# A nanobody against an ABM domain-containing protein

The target is an ABM domain-containing protein.

Target sequence: MYGTLARARVKPGKADELARVFEQNVELPEGSISVSVLRTDSDPDQVFITGVFASREAYQRNAASPEQDARFRRMRELLVADPEWHDGEVIFARHRAEAESRA

Starting nanobody, numbered sequentially along the chain: EVQLVESGGGVVQPGGSLRLSCAASGSTVSGKIMAWYRQAPGKQRELVALIGIDGSTESADSVKGRFTISRVNAKDTVYLQMNSLRPEDTALYYCYMFEKGTSYRGYYWGQGTLVTVSS

The two are predicted to dock like this:
């Protein structure tokens, strides 16, 4: 697995609107495993965006694509500056299989 | 300013070969994702081949086994070796560079070089 941890600053009060842009991008790119946006408690206009892909190749193909550039520019309208991109290999991940036992 | 200049296009018979070149200036090809895209008349631009930062390569299913992307860092040049050309390979071929840094992502296109495969 391979991906990015991007640190970004939203325009004042726009964190919820940023989350809606992600929600409205219903289809995840090919090879995407997960996407999350975390708003920090210490600064409500600071977010960390994670994107994890099945492979380095899937990540690179998406990140470099003109289609991803277009999708990113829509999100960029809500940011004060370009994100800090921290690309890397996922060297450990585990999730709890939360019970989907609720009816 | 980053510039990508393609060359090597031309008219070729079916089954023939061509090698396209993409010379970069204002930046290096090392440490970048480089790609070739093509656009046939009346069609959408499509990815043909990509070479990643680590030198790994991928190509579209329609050209697998026939087209090979390569990079020579010392010349700041990317190549597309096209073998067993078919009439459906006729298109304008574009060099493309994706460049990234900690706080930067850049997307650059060449002007294209025409490949015509016809008898």
């Amino acid at each position: 697995m391979y991906g990015t941890l991007a640190r970004a600053r939203v325009k004042p009060g726009k964190a919820d609107e940023l989350a809606r842009v992600f929600e409205q991008n219903v289809e995840l790119p090919e090879g995407s495993i997960s996407v999350s946006v975390l708003r920090t408690d210490s600064d409500p206009d600071q977010v960390f965006i994670t994107g994890v892909f099945a492979s380095r190749e899937a990540y690179q193909r998406n990140a470099a694509s003109p289609e991803q550039d277009a999708r990113f520019r829509r999100m960029r309208e809500l940011l004060v500056a370009d994100p800090e991109w921290h690309d890397g290999e996922v060297i450990f991940a585990r999730h709890r299989a939360e019970a989907e036992s609720r009816a | 300013e980053v510039q990508l200049v393609e060359s090597g296009g031309g008219v070729v018979q079916p089954g023939g070969s061509l090698r396209l070149s993409c010379a970069a200036s204002g930046s290096t090809v090392s440490g970048k994702i480089m790609a070739w895209y093509r656009q046939a008349p009346g069609k959408q631009r499509e990815l043909v081949a990509l070479i990643g930062i680590d030198g790994s390569t991928e190509s579209a299913d329609s050209v697998k086994g026939r087209f090979t992307i390569s990079r020579v860092n010392a010349k700041d040049t990317v190549y597309l070796q096209m073998n067993s050309l078919r009439p459906e390979d006729t298109a304008l071929y574009y060099c493309y560079m994706f460049e990234k840094g900690t706080s930067y992502r850049g997307y650059y296109w060449g002007q294209g070089t025409l490949v015509t495969v016809s008898s």

All structures and binding effects here are computational predictions, and none was measured.

## The CDRs and the target's helices

Is G52W+Y96W+F98M predicted to improve or worsen binding? In the binder, CDR2's Gly52 grazes target Gln60. In CDR3, Tyr96 rests on target Ala64 and hydrogen-bonds to its backbone, while Phe98 covers Ala63 and Ala64.

It worsens predicted binding, and the starting design remains the baseline. No reliable bound arrangement emerges. The tryptophans may be too bulky this close to the helix, but the trial cannot single out one change.

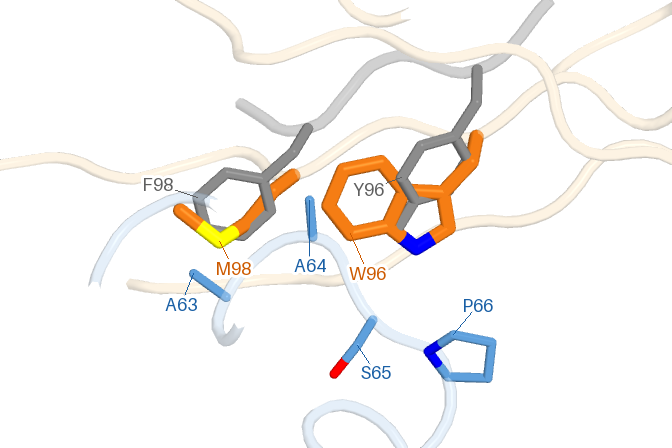
Y96W and F98M near target Ala63, Ala64, Ser65 and Pro66, with old side chains gray, new ones orange and target residues blue. Only one of the repeated predictions is pictured each time, with dashes for its possible hydrogen bonds; the text counts only contacts that most of the models share.

Does K32N strengthen predicted binding? The binder's Lys32, in CDR1, has no lasting contact with the target.

No, it stays about the same, so lysine remains. Asparagine makes no steady contact either, which suggests that the charge here matters little.

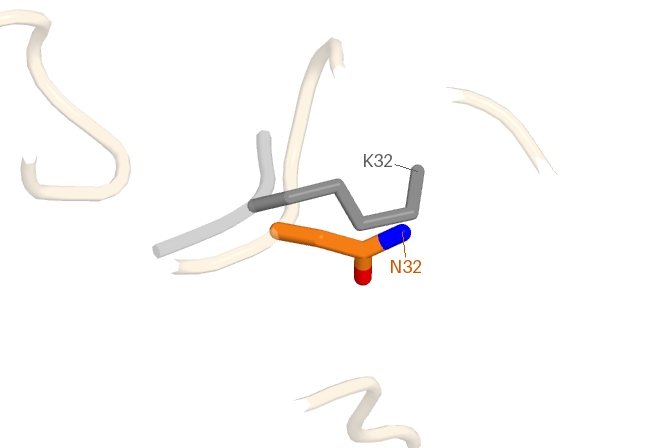
K32N, with no target residue close enough to draw.

Where does K32Q+I53F+Y107H land relative to the baseline? Binder Lys32 is out of contact, Ile53 in CDR2 hydrogen-bonds through its backbone to target Gln60, and Tyr107 in CDR3 leans on target Asp69.

It is predicted to land above, and becomes the baseline. Gln32 stays out of contact and His107 still meets Asp69. Phe53 keeps the backbone bond and spreads across target Tyr2, Arg56, Tyr59 and Gln60. Elsewhere, binder Asp54 gains a salt bridge to Arg56, Leu50 settles against Gln60, and Lys100 against target Asp87. The broad ring at 53 is a plausible contributor, though the gain belongs to the changes as a set.

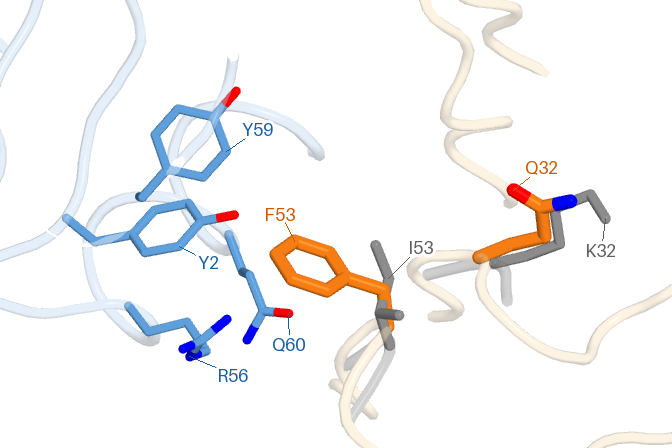
I53F and K32Q, shown with target Tyr2, Arg56, Tyr59 and Gln60.

Should we expect L50Q to improve or worsen binding? The binder's Leu50, in CDR2, lies against target Gln60 and Arg61.

It worsens predicted binding sharply and is dropped. The model finds no dependable pose. Although both target residues have polar tips, their stems are hydrocarbon, and leucine probably suits those stems better than an amide does.

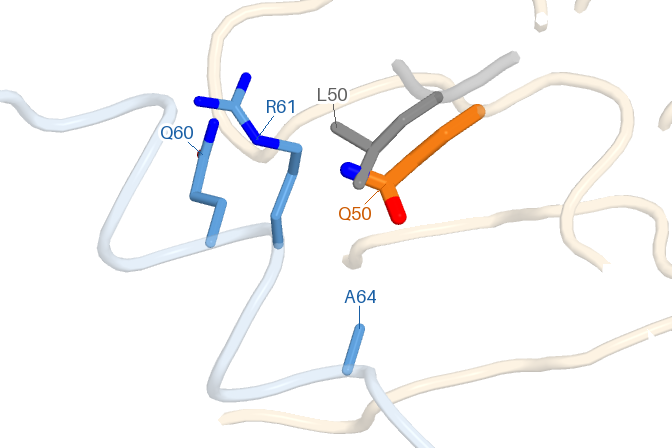
L50Q beside target Gln60, Arg61 and Ala64.

## The strand around target Trp85 and Asp87

Does R105Y strengthen binding in the model? The binder's Arg105, in CDR3, lies on target Trp85, hydrogen-bonds to Tyr59 and forms a salt bridge with Asp87.

No, predicted binding gets weaker, and arginine stays. Tyrosine still meets Trp85 and hydrogen-bonds to Asp87, but the salt bridge and the Tyr59 bond are gone. Binder Phe53 also loses touch with target Arg56. A neutral hydroxyl seems a poor substitute for a positive charge beside this aspartate.

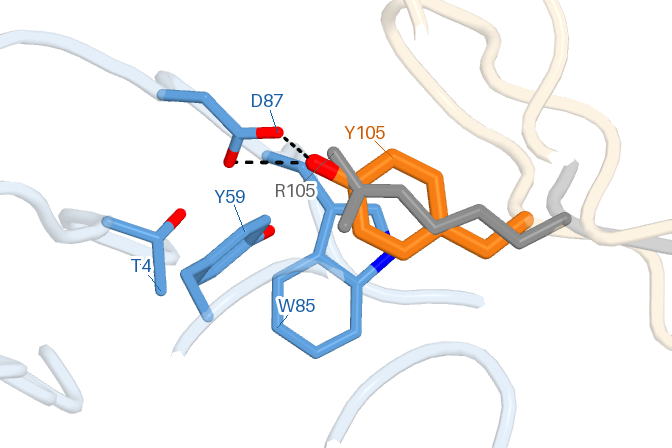
R105Y among target Thr4, Tyr59, Trp85 and Asp87.

## The patch around target Arg56 and Gln60

Where does I33L+F53V+S56P fall against the baseline? Binder Ile33, in CDR1, rests on target Gln60, and Phe53 covers Tyr2, Arg56, Tyr59 and Gln60. Binder Ser56, in CDR2, only brushes target Glu57 and Gln60.

It falls far below in the prediction and is discarded, with no trustworthy pose to inspect. Valine offers less surface than phenylalanine, leucine branches differently from isoleucine, and proline restricts the backbone. Any of these could contribute.

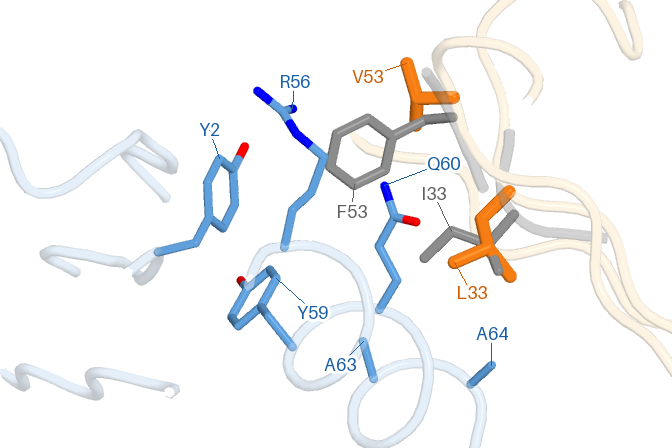
F53V and I33L with target Tyr2, Arg56, Tyr59, Gln60, Ala63 and Ala64.

Is F53N expected to improve or worsen binding? The binder's Phe53 spans target Tyr2, Arg56, Tyr59 and Gln60, with a backbone hydrogen bond to the last.

It worsens predicted binding, so the ring stays. Asparagine only skims Arg56 and Gln60, and the backbone bond disappears. A short polar side chain apparently cannot cover a patch made of aromatic rings and long side-chain stems.

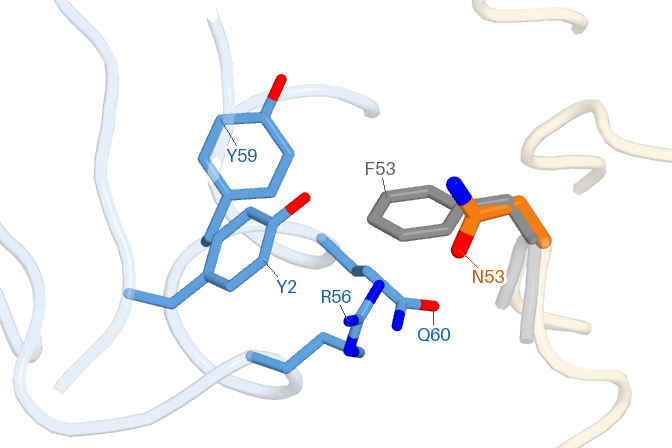
F53N facing target Tyr2, Arg56, Tyr59 and Gln60.

Does D54G strengthen predicted binding? The binder's Asp54, in CDR2, sits against target Arg56 and forms a salt bridge with it.

No, it gets weaker, and aspartate is retained. Glycine makes no steady contact. Losing the charge pair is the simplest explanation, although a more flexible loop could add to the cost.

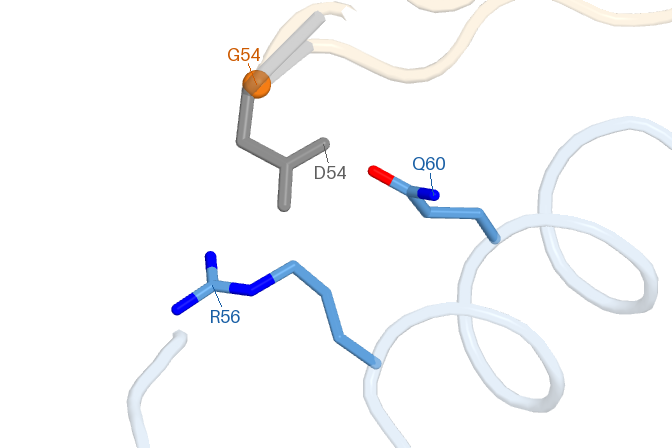
D54G near target Arg56 and Gln60.

## CDR3 and the surface around target Ala64

Where does Y96F land relative to the baseline? The binder's Tyr96 rests on target Ala64, but in this baseline it lacks the hydrogen bond it made at the start.

It is predicted to land far above, and becomes the baseline. Phenylalanine keeps the Ala64 contact. Binder Phe98 now reaches target Phe72, while Lys100 hydrogen-bonds to target Tyr2 and lies along Tyr59. The change removes only a hydroxyl. Burying that group without a partner may have been costly, and its removal may let CDR3 seat better.

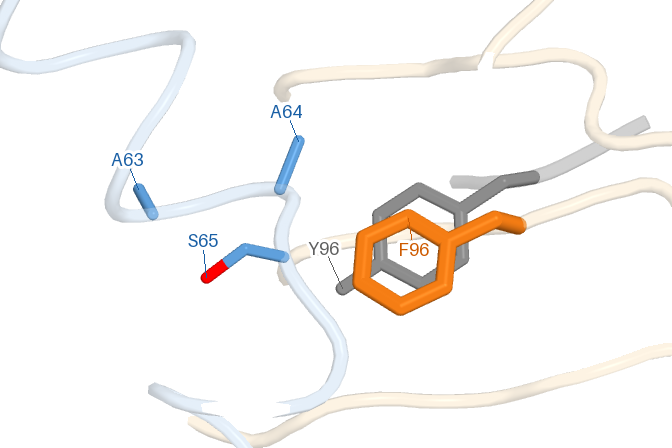
Y96F beside target Ala63, Ala64 and Ser65.

Is E99L predicted to improve or worsen binding? The binder's Glu99 sits in CDR3 without steadily touching the target.

Neither; it looks neutral, and glutamate stays. Leucine finds no partner either. Added hydrophobic surface presumably helps little when there is nothing to bury it against.

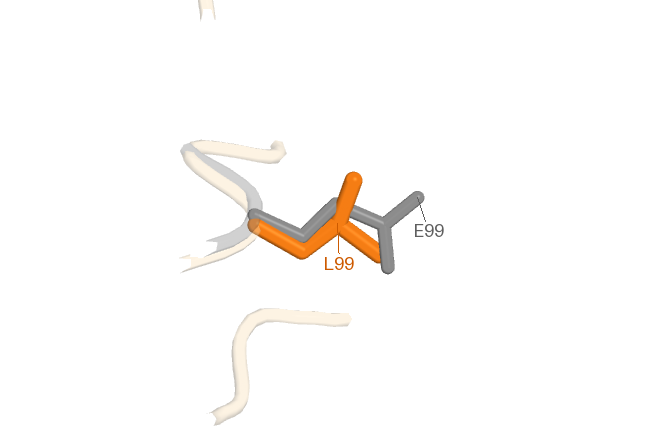
E99L, with no target residue near enough to show.

Does Y104K strengthen modelled binding? The binder's Tyr104, also in CDR3, makes only glancing contact with Asp82 in a target loop.

Yes, it strengthens predicted binding and is carried into the baseline. Yet lysine has no steady target contact, and binder Arg105 loses its hydrogen bond to target Tyr59. The contacts do not explain the gain. Longer-range attraction to the acidic Asp82, Glu84 and Asp87 of the target is one possibility.

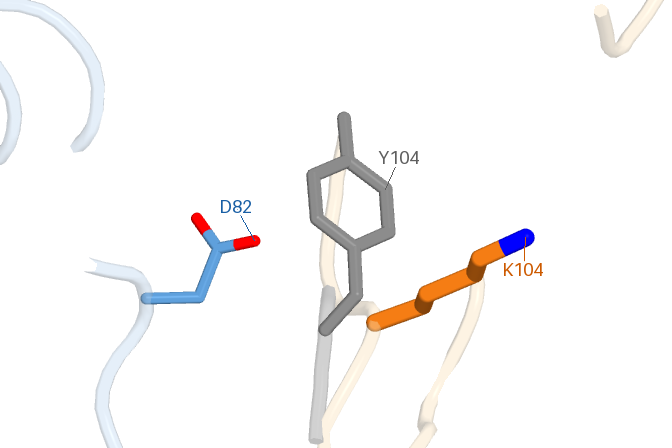
Y104K near target Asp82.

## CDR2 and CDR3 along the helical face

Where does F53R+E58D+F96Y stand against the baseline? Binder Phe53 covers target Tyr2, Arg56, Tyr59 and Gln60. Glu58, in CDR2, lies against target Arg61 in a salt bridge, and Phe96 rests on target Ala64.

It is predicted to stand far below, and is set aside. No convincing complex forms in the model. Arginine at 53 would bring positive charge near target Arg56, aspartate shortens the reach to Arg61, and tyrosine restores the hydroxyl whose removal helped. Their separate costs are unknown.

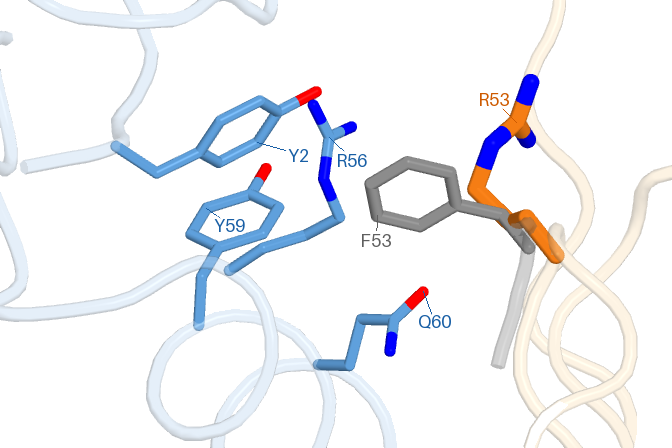
F53R with target Tyr2, Arg56, Tyr59 and Gln60.

Should H107M improve or worsen predicted binding? The binder's His107 now hydrogen-bonds to the backbone of target Ala63 and nestles against Gln68, Asp69 and Phe72.

It worsens it, so histidine remains. Methionine touches Ala63, Gln68 and Asp69 but gives up the hydrogen bond and Phe72. The binder's framework residues Tyr37 and Trp109 also lose contact with target Pro66. A ring that can hydrogen-bond seems to position this part of the binder better than a flexible nonpolar chain.

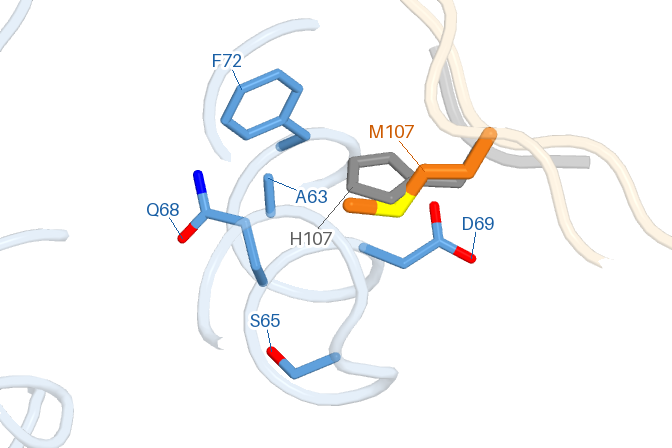
H107M among target Ala63, Ser65, Gln68, Asp69 and Phe72.

Does F53S+E58D+F96Y strengthen predicted binding? As before, binder Phe53 covers the patch around target Tyr59 and Gln60, Glu58 pairs with Arg61, and Phe96 meets Ala64.

No, it gets much weaker, and the baseline holds. Ser53 hydrogen-bonds to Gln60 through both backbone and side chain but loses the ring's packing. Asp58 keeps only the salt bridge, and Tyr96 still meets Ala64.

Elsewhere, binder Ile33 and Phe98 gain contact with Ala64, but binder Ser56 loses a hydrogen bond to Gln60 and Arg105 leaves target Phe72. Binder Lys100 slips off Tyr59 and approaches the like-charged target Arg56. The whole interface seems to shift, and no single change can be blamed from this trial.

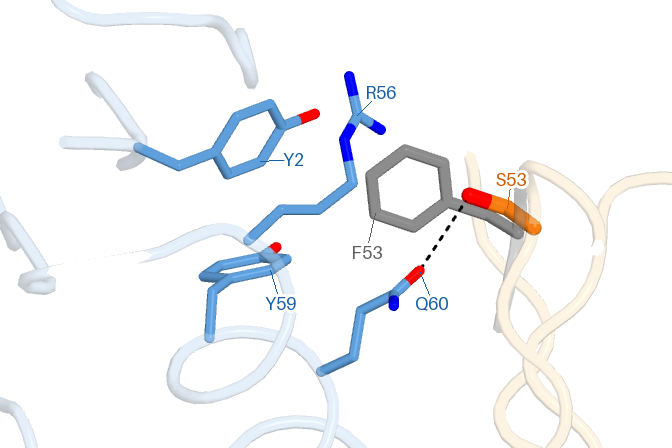
F53S alongside target Tyr2, Arg56, Tyr59 and Gln60.

## The binder residues facing target Gln60

Where does G52L land relative to the baseline? The binder's Gly52 makes only slight contact with target Gln60.

It lands far below in the prediction, and glycine stays. Leucine does pack against target Glu57 and Gln60, while binder Ile33 gains Ala64 and Arg105 regains its bond to Tyr59. However, binder Leu50 loses Gln60, and Phe53 loses Tyr2 and Arg56. A bulky side chain here probably wedges its neighbors away from the target, which would also fit the earlier variant containing G52W.

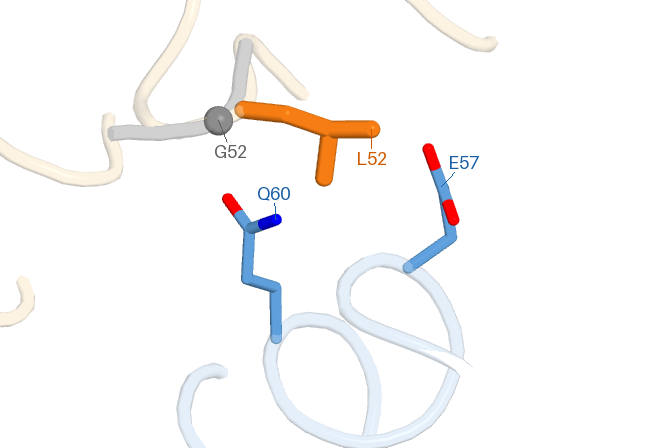
G52L against target Glu57 and Gln60.

Is F53S alone predicted to improve or worsen binding? The binder's Phe53 lies across target Tyr2, Arg56, Tyr59 and Gln60 and bonds to Gln60 through its backbone.

It worsens predicted binding greatly and is not kept. Serine preserves the backbone bond and adds a side-chain bond to Gln60, and binder Arg105 again bonds to Tyr59. These apparently cannot repay the lost aromatic packing. This change is thus enough for a large drop even without E58D and F96Y.

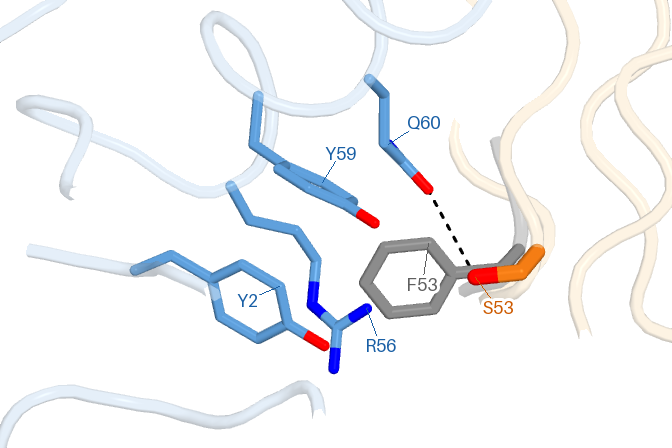
F53S on its own, with target Tyr2, Arg56, Tyr59 and Gln60.

Does I33Q strengthen binding in the model? The binder's Ile33 presses against target Gln60.

No, predicted binding gets much weaker, and isoleucine stays. The variant has no credible bound pose. As at position 50, a flexible amide seems unable to replace a branched hydrocarbon here, whether in meeting the target or in supporting the binder's own loops.

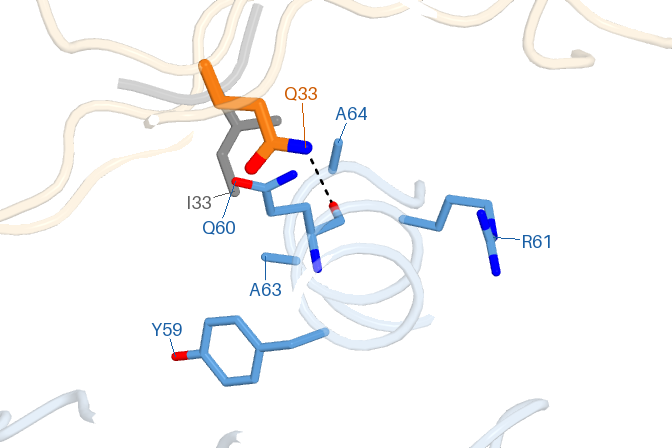
I33Q near target Tyr59, Gln60, Arg61, Ala63 and Ala64.

## What the target wants from a binder

The best design carries K32Q+I53F+Y96F+Y104K+Y107H. It is predicted to bind far better than the starting nanobody, and its interface is modelled with confidence.

Final sequence: EVQLVESGGGVVQPGGSLRLSCAASGSTVSGQIMAWYRQAPGKQRELVALIGFDGSTESADSVKGRFTISRVNAKDTVYLQMNSLRPEDTALYYCFMFEKGTSKRGHYWGQGTLVTVSS

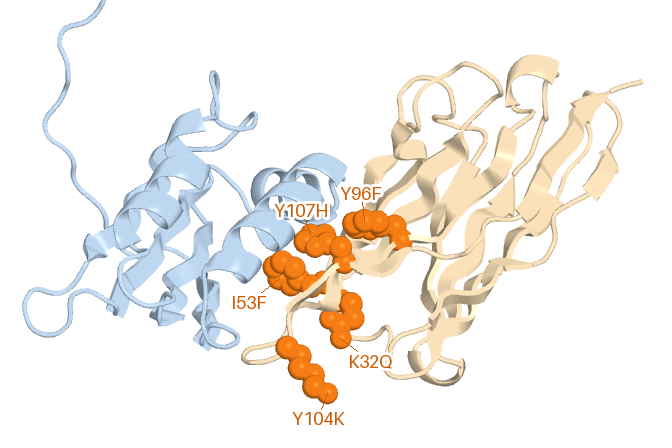
The final complex, with the target pale blue, the binder pale orange and side chains that differ from the start as orange spheres.

The predictions favor close nonpolar packing along the target's helical face. Binder Ile33 and Leu50 lie against Gln60, Phe53 covers the patch beside it, and Gly52 leaves them room. On target Ala64, phenylalanine at binder position 96 is strongly preferred to tyrosine. Near target Ala63 and Phe72, a hydrogen-bonding histidine at 107 is preferred to methionine.

They also favor complementary charges: binder Asp54 opposite target Arg56, and Arg105 opposite Asp87. Lysine at 104 helps for reasons the contacts leave open, while positions 32 and 99 appear tolerant. The final model also pairs binder Glu58 with target Arg61, Lys100 with Asp87, and the Thr102 backbone with that of Trp85, and sets Tyr37 and Trp109 on Pro66. None of these binder residues was changed on its own.

The predictions argue against glutamine at binder positions 33 and 50, bulk at 52, small polar residues at 53, a hydroxyl on the ring at 96, and removing the charge at 54 or 105.